# Substitutions in a minibinder against a glutaredoxin-like protein

The target was a glutaredoxin-like protein from Endopterygota.

Target sequence: RCDDLPSGERPTLTLYTKEPCPLCDELKLELNPYMSRINFSTVDISKKENLRYLRLYRYEIPVVFLNGQYLCKHRLDKNLLDYRLQEIESRR

Starting binder sequence: SELRRAMLAQLPPEHAAQAERLFMQVMETTEEEFVRAPQEFQQAQGQQQPQPMSAAQEEQEDDDFMADIIAIVLRDAQ

Backbone model:
Amino acid sequence: RCDDLPSGERPTLTLYTKEPCPLCDELKLELNPYMSRINFSTVDISKKENLRYLRLYRYEIPVVFLNGQYLCKHRLDKNLLDYRLQEIESRR
Amino acid sequence: SELRRAMLAQLPPEHAAQAERLFMQVMETTEEEFVRAPQEFQQAQGQQQPQPMSAAQEEQEDDDFMADIIAIVLRDAQ
């Protein structure tokens, strides 16, 4: 269920991705149930402005951070995401 | 490098020059910049078992980087 809270109060989930990336596409689909609980952000490492990430993450993508904290790579860790979100939501 | 040269030869000279400059920029990413990556990511990498890369693996990775860069150059030219 969507919260009425401003977007600045939801944690930001950052997905490092590129095109093409079938694993990234699959992970995005797995994030759909979480969209009301996060501010979803992507960093496309195949864009000129993000080339500094290309050597770091090319073979690790998809890489997921929540509020700047590393969460998981390659596949979505739903249990950890749920735990982290519940922890954040309970502090409010 | 034969594959990278062939890829560049298919481009107009201006685009090939840009791809070469960006490729060198990507190759200049050092462990110094990697050490500056978020500390949490560095902790996760501590779980990876380091493996020496063969010359064939290095060549494949360089080819992958060049292909990615050429795609960037061609999209920006639109």

Nothing here rests on a binding measurement, as every structure and outcome is a prediction.

## The surface around target Leu51 and Arg55

The first variant carried Leu22Lys, in the binder's second helix, where leucine had rested against target Lys48 and Leu51. It underperformed the starting sequence in silico, so the start remained the working design. No reliable bound arrangement emerged. Lysine probably spoiled a nonpolar contact while bringing a positive charge near target Lys48.

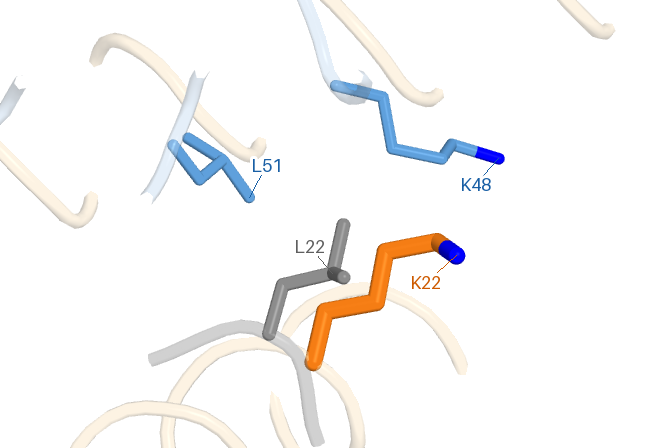
Leu22Lys overlaid on the earlier pose near target Lys48 and Leu51, with the old side chain gray, the new one orange and target residues blue. Throughout, dashed lines are the polar contacts of just the one model drawn; the text goes by what most predictions agree on, which may be fewer bonds.

One helical turn along, Val26Asp replaced a valine that touched target Leu51 and Arg55. This variant was expected to be a weaker binder, and it could not be placed on the target with confidence. The cost of stripping water from a carboxylate beside leucine likely outweighed any attraction to the arginine.

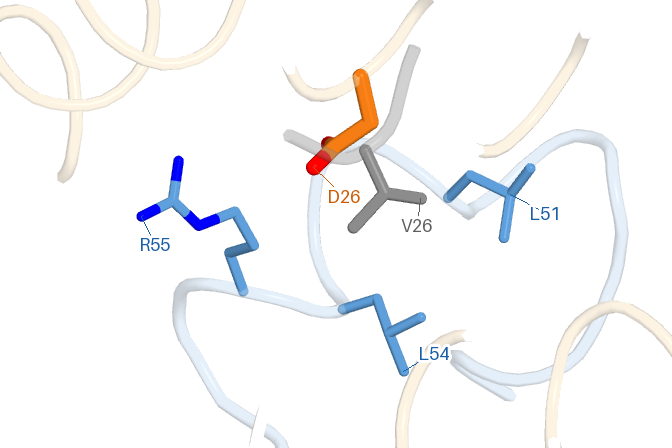
Val26Asp overlaid on the earlier pose, with target Leu51, Leu54 and Arg55.

In the binder's third helix, Asp64Glu lengthened a residue that packed and formed a salt bridge with target Arg58 and hydrogen-bonded to Tyr59. It performed about the same in silico and was not kept. Glutamate preserved both polar interactions, which may explain the tolerance. The pose shifted, and target Arg55 gained packing from binder Met27 and a salt bridge from Asp62, but lost its packing with Thr29 and its hydrogen bonds to the backbones of Met27 and Thr29.

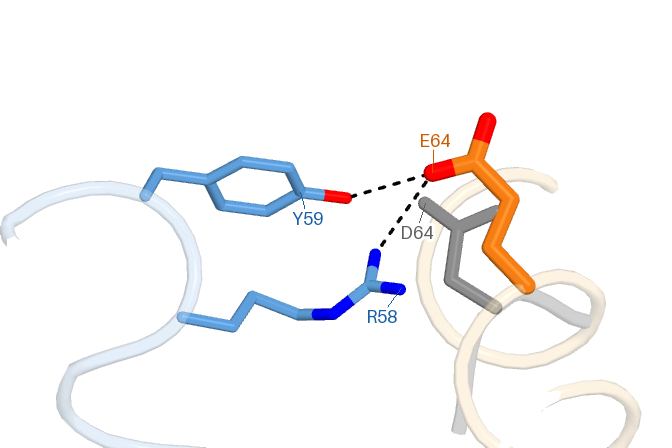
Asp64Glu with target Arg58 and Tyr59, the old binder overlaid on the new pose.

Val26Ile and Ile72Asp came together. The valine had contacted target Leu51 and Arg55, while the third-helix isoleucine lay against target Ser46 and Lys48. The pair underperformed by a wide margin in silico and gave no dependable pose. Loss of nonpolar packing at position 72 was a plausible cause, but so was crowding at position 26.

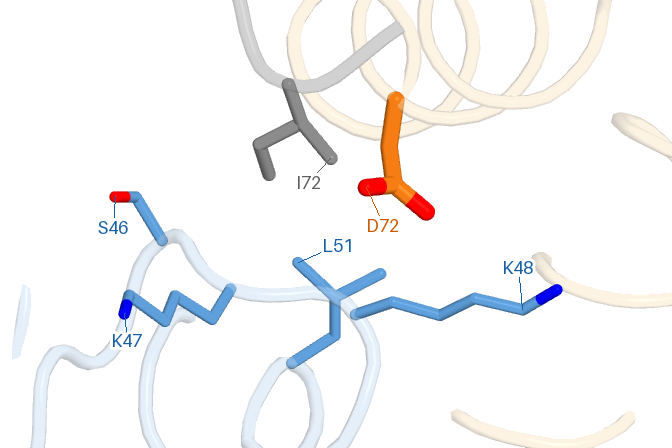
Ile72Asp beside target Ser46, Lys47, Lys48 and Leu51.

Thr29Glu altered a second-helix residue that leaned on target Arg55 and hydrogen-bonded to it through the backbone. The variant was expected to be a much stronger binder and became the working design. Glu29 itself only grazed target Arg52, but binder Val26 and Thr30 now packed against Arg52, and Met27 against Arg55. Binder Phe65 lost contact with target Arg58 and Tyr59. The benefit may have come from this resettling of neighbors, since the glutamate's own contact explained little.

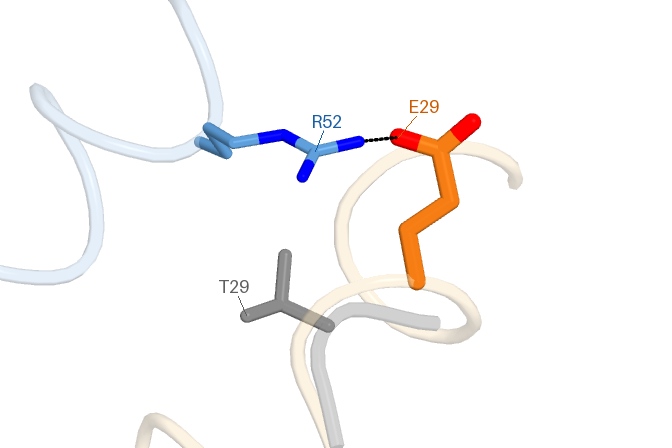
Thr29Glu near target Arg52, the old binder overlaid on the new pose.

Glu29Asp was then combined with Glu33Phe, replacing glutamates that brushed target Arg52 and Leu56, respectively. In silico, this variant underperformed the working design. Phe33 settled against Leu56, whereas Asp29 had no lasting partner. Shorter reach at position 29 or lost charge at position 33 might have outweighed the added packing.

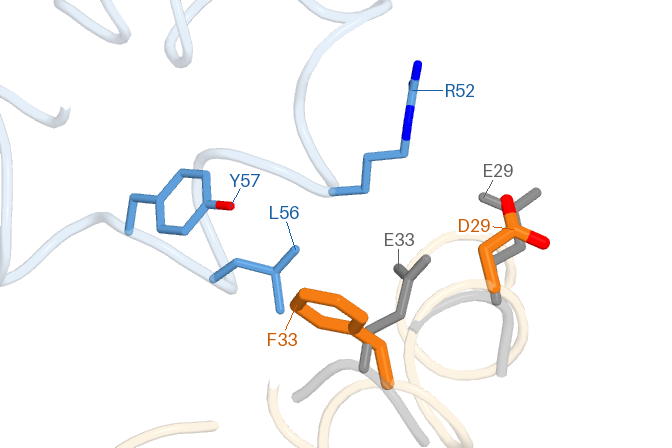
Glu29Asp and Glu33Phe with target Arg52, Leu56 and Tyr57.

## The acidic residues of the binder's third helix

Asp68Glu was paired with Arg75Pro. The aspartate had packed against target Leu54 and Arg58 and formed a salt bridge with the latter, and the binder's arginine had hydrogen-bonded to the backbone of target Ser46. A far weaker binder was predicted. Glu68 paired with target Lys18 instead, and Pro75 made no persistent contact. Binder Asp64 also lost its packing on Arg58, and Asp76 its salt bridge to target Lys48. Proline lacks an amide hydrogen and may have disturbed the helix, although its effect could not be separated from the glutamate's.

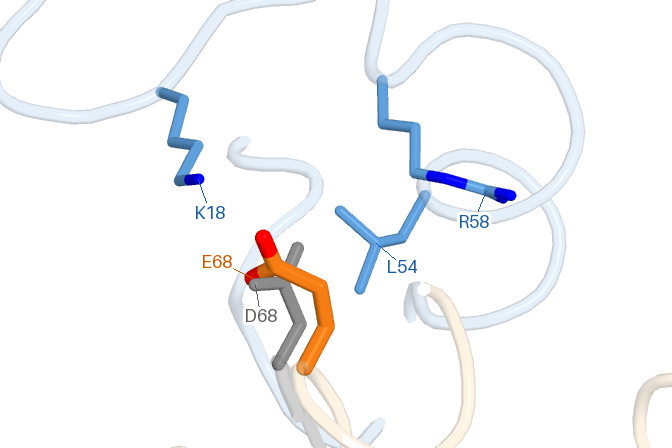
Asp68Glu with target Lys18, Leu54 and Arg58.

Asp64Glu returned alongside Asp76Glu. In the working design, Asp64 touched target Arg58 and hydrogen-bonded to Tyr59, while Asp76 packed and formed a salt bridge with target Lys48. Expected binding was essentially unchanged, and neither substitution was retained. Glu64 kept the hydrogen bond and formed a salt bridge with Arg58, and Glu76 kept both interactions with Lys48. Both sites appeared to accept either length of acid.

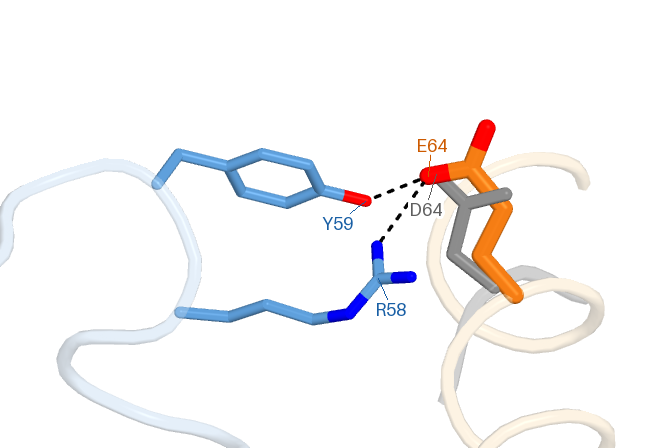
Asp64Glu beside target Arg58 and Tyr59.

Glu61Phe put an aromatic ring where glutamate had lain against target Tyr59. It underperformed in silico. Phe61 still touched Tyr59, and binder Glu40 gained a contact with target Tyr70, so the contacts did not account for the decline.

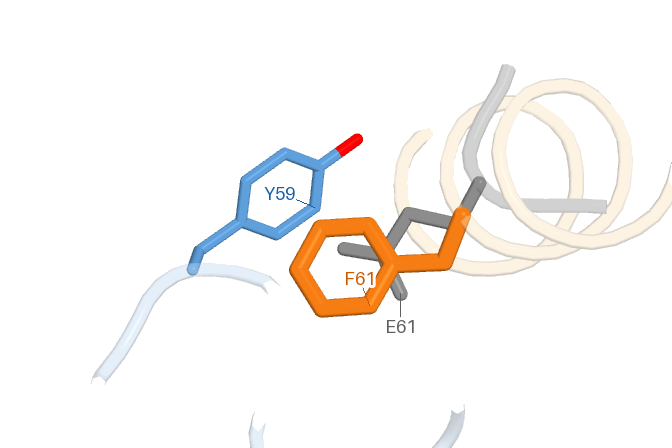
Glu61Phe next to target Tyr59.

## The binder's phenylalanines and the contacts at target Lys48 and Arg55

Phe41Asp replaced a second-helix ring that rested on target Tyr70, and the accompanying Asp76Tyr replaced the acid paired with target Lys48. This variant was expected to bind much more weakly. Asp41 held no stable contact, and Tyr76 packed against Lys48 without a salt bridge. The binder shifted, and its Ile72 left target Ser46. Either the lost ring or the lost charge pair could have been responsible.

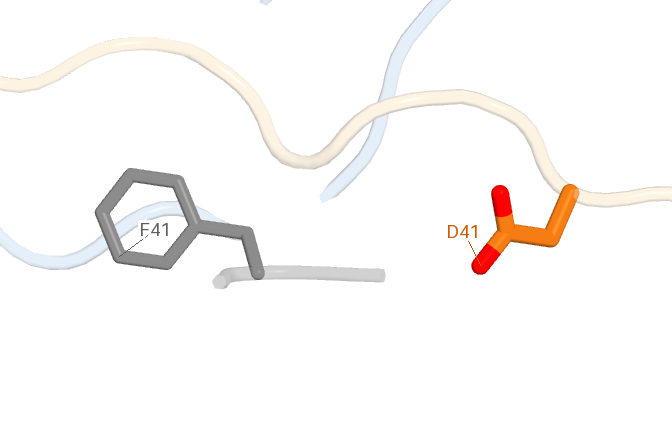
Phe41Asp, the old binder overlaid on the new pose, with no target residue near enough to draw.

Phe34Asp and Phe65Trp changed two rings at once: Phe34 in the second helix touched target Arg55, and Phe65 in the third touched Leu54 and Arg55. The variant greatly underperformed in silico, and its position on the target was uncertain. Removing one ring and enlarging the other may have disrupted packing around Arg55, though neither change was isolated.

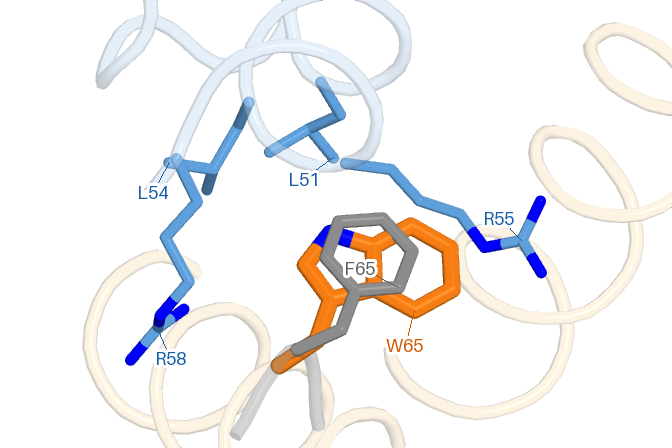
Phe65Trp with target Leu51, Leu54, Arg55 and Arg58.

Asp76Asn exchanged the acid that formed a salt bridge with target Lys48 for a neutral amide of similar size. The prediction was a weaker binder. Asn76 made only glancing contact with the lysine. Taken with the earlier tolerance of glutamate, this suggested that negative charge mattered more than length here.

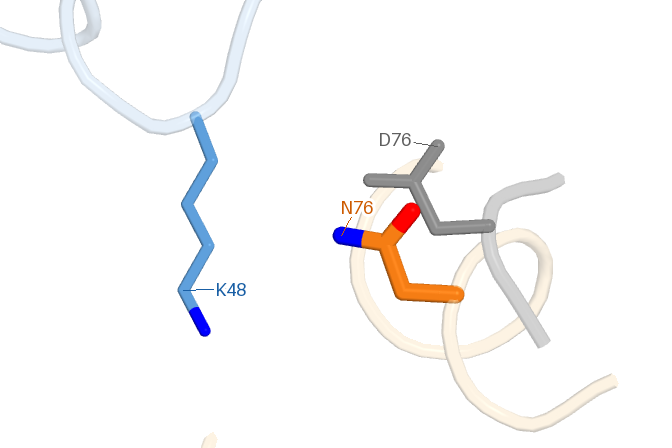
Asp76Asn near target Lys48.

Phe65Met, on its own, replaced the ring lying against target Leu54 and Arg55. In silico it underperformed heavily, with no trustworthy pose. Methionine is also nonpolar, so the site probably depended on the size and flat, rigid shape of phenylalanine as well as its hydrophobicity.

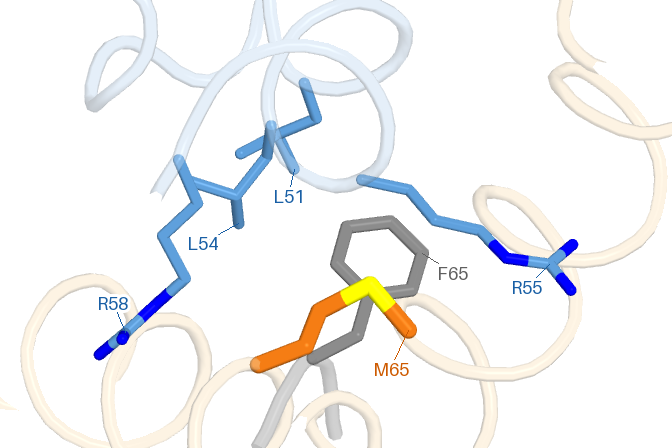
Phe65Met among target Leu51, Leu54, Arg55 and Arg58.

Met27Trp enlarged a second-helix residue that packed against target Arg55 and hydrogen-bonded to it through the backbone. The variant was expected to be a far weaker binder. Tryptophan kept both interactions, leaving the result unexplained by the contacts, although its bulk may have been hard to accommodate.

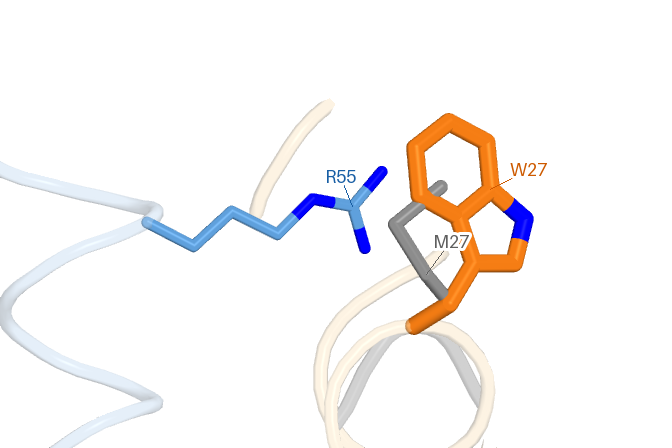
Met27Trp beside target Arg55.

## The contacts around target Lys48, Tyr59 and Tyr70

Pro38Val came with Phe41Trp, both in the binder's second helix. The proline had no consistent partner in the working design, and the phenylalanine contacted target Tyr70. The pair was about level with the working design in silico and was not carried forward. Val38 remained unengaged, while Trp41 spread over target Leu56, Tyr57, Glu60 and Lys73. Target Arg55 gained a salt bridge from binder Glu31 and lost its packing with Val26. There seemed to be room for a larger ring, but the wider contact brought no net gain in this pairing.

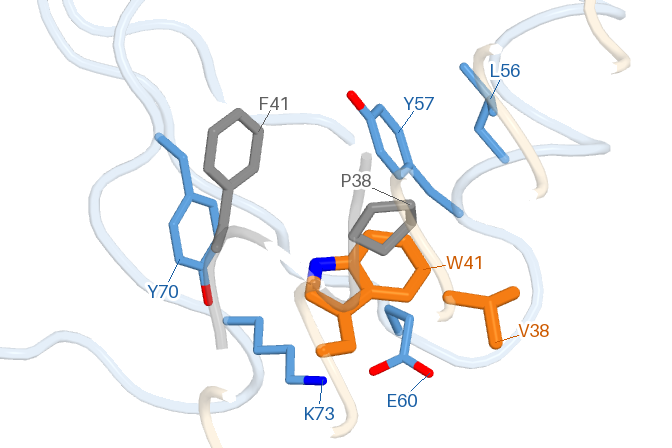
Pro38Val and Phe41Trp with target Leu56, Tyr57, Glu60, Tyr70 and Lys73, the old binder overlaid on the new pose.

Gln18Glu and Pro38Lys changed a second-helix glutamine that skimmed target Lys48 and the same unengaged proline. This variant outperformed the working design in silico and took its place. Glu18 formed a salt bridge with Lys48, while Lys38 scarcely reached target Tyr59. The new charge pair offered a plausible explanation, but replacing proline might also have steadied the helix, and neither substitution was tested alone.

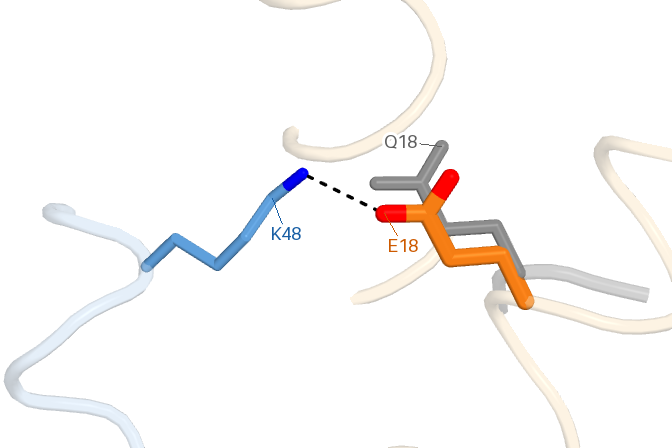
Gln18Glu next to target Lys48.

In the third helix, Glu61Trp and Phe65Gln replaced the glutamate touching target Tyr59 and the ring resting on target Leu54 and Arg55. A much weaker binder was expected. Trp61 stayed against Tyr59, and Gln65 contacted Leu54, Arg55 and Arg58, hydrogen-bonding to the last. Elsewhere, binder Met27 lost its backbone hydrogen bond to target Arg55, Phe41 its contact with target Lys73, and Asp64 its salt bridge to target Arg58. The result was consistent with a preference for phenylalanine at position 65, although the tryptophan may also have contributed.

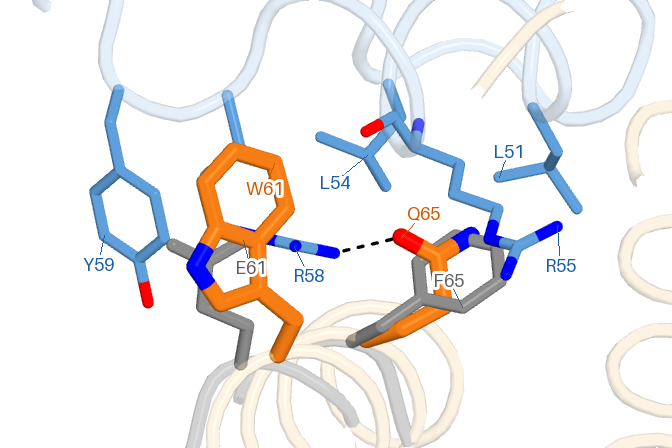
Glu61Trp and Phe65Gln with target Leu51, Leu54, Arg55, Arg58 and Tyr59.

Gln45Asp introduced an acid in the second helix where glutamine had rested against target Lys73. Predicted binding stayed about the same, and the working design stood. Asp45 formed a salt bridge with Lys73 but also sat close to target Glu60, so attraction and repulsion may have cancelled.

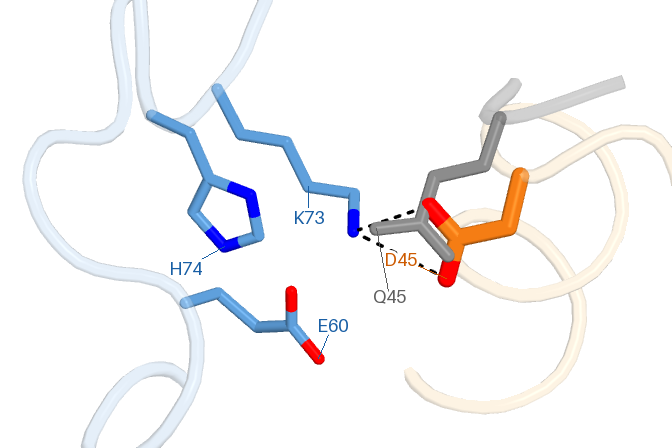
Gln45Asp with target Glu60, Lys73 and His74.

## The interface as a whole

The best design overall carried Gln18Glu, Thr29Glu and Pro38Lys, and it far outperformed the starting sequence in silico.

Final binder sequence: SELRRAMLAQLPPEHAAEAERLFMQVMEETEEEFVRAKQEFQQAQGQQQPQPMSAAQEEQEDDDFMADIIAIVLRDAQ

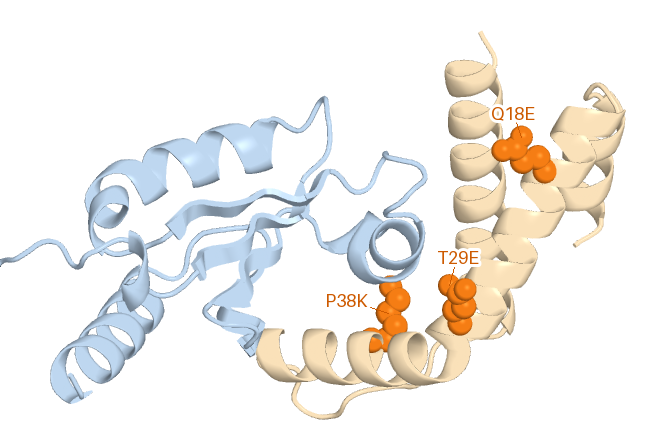
The whole final complex, with the target pale blue, the binder pale orange and the side chains that differ from the start as orange spheres.

The predictions favored a binder with closely fitted nonpolar side chains on the target helix bearing Leu51, Leu54 and Arg55. Binder Leu22, Val26, Met27 and Phe65 had the most direct support, since a lone substitution at each weakened predicted binding. Binder Phe34, Ile72 and an aromatic ring at position 41 extended the packing, though the evidence for them came only from paired substitutions.

Around this packing, the predictions favored acids facing the target's basic residues: binder Glu18 and either acid at position 76 for target Lys48, Glu29 and Glu33 near target Arg52, and Asp68 and either acid at position 64 for target Arg58. Of these, positions 18, 33 and 68 were never changed alone. The predictions argued against lysine at binder position 22, aspartate at 26, tryptophan at 27, aromatic rings at 61, any tested replacement of Phe65, a neutral residue at 76 and, less certainly, proline at 75. An added salt bridge brought no predicted gain when its acid also sat beside a like charge on the target.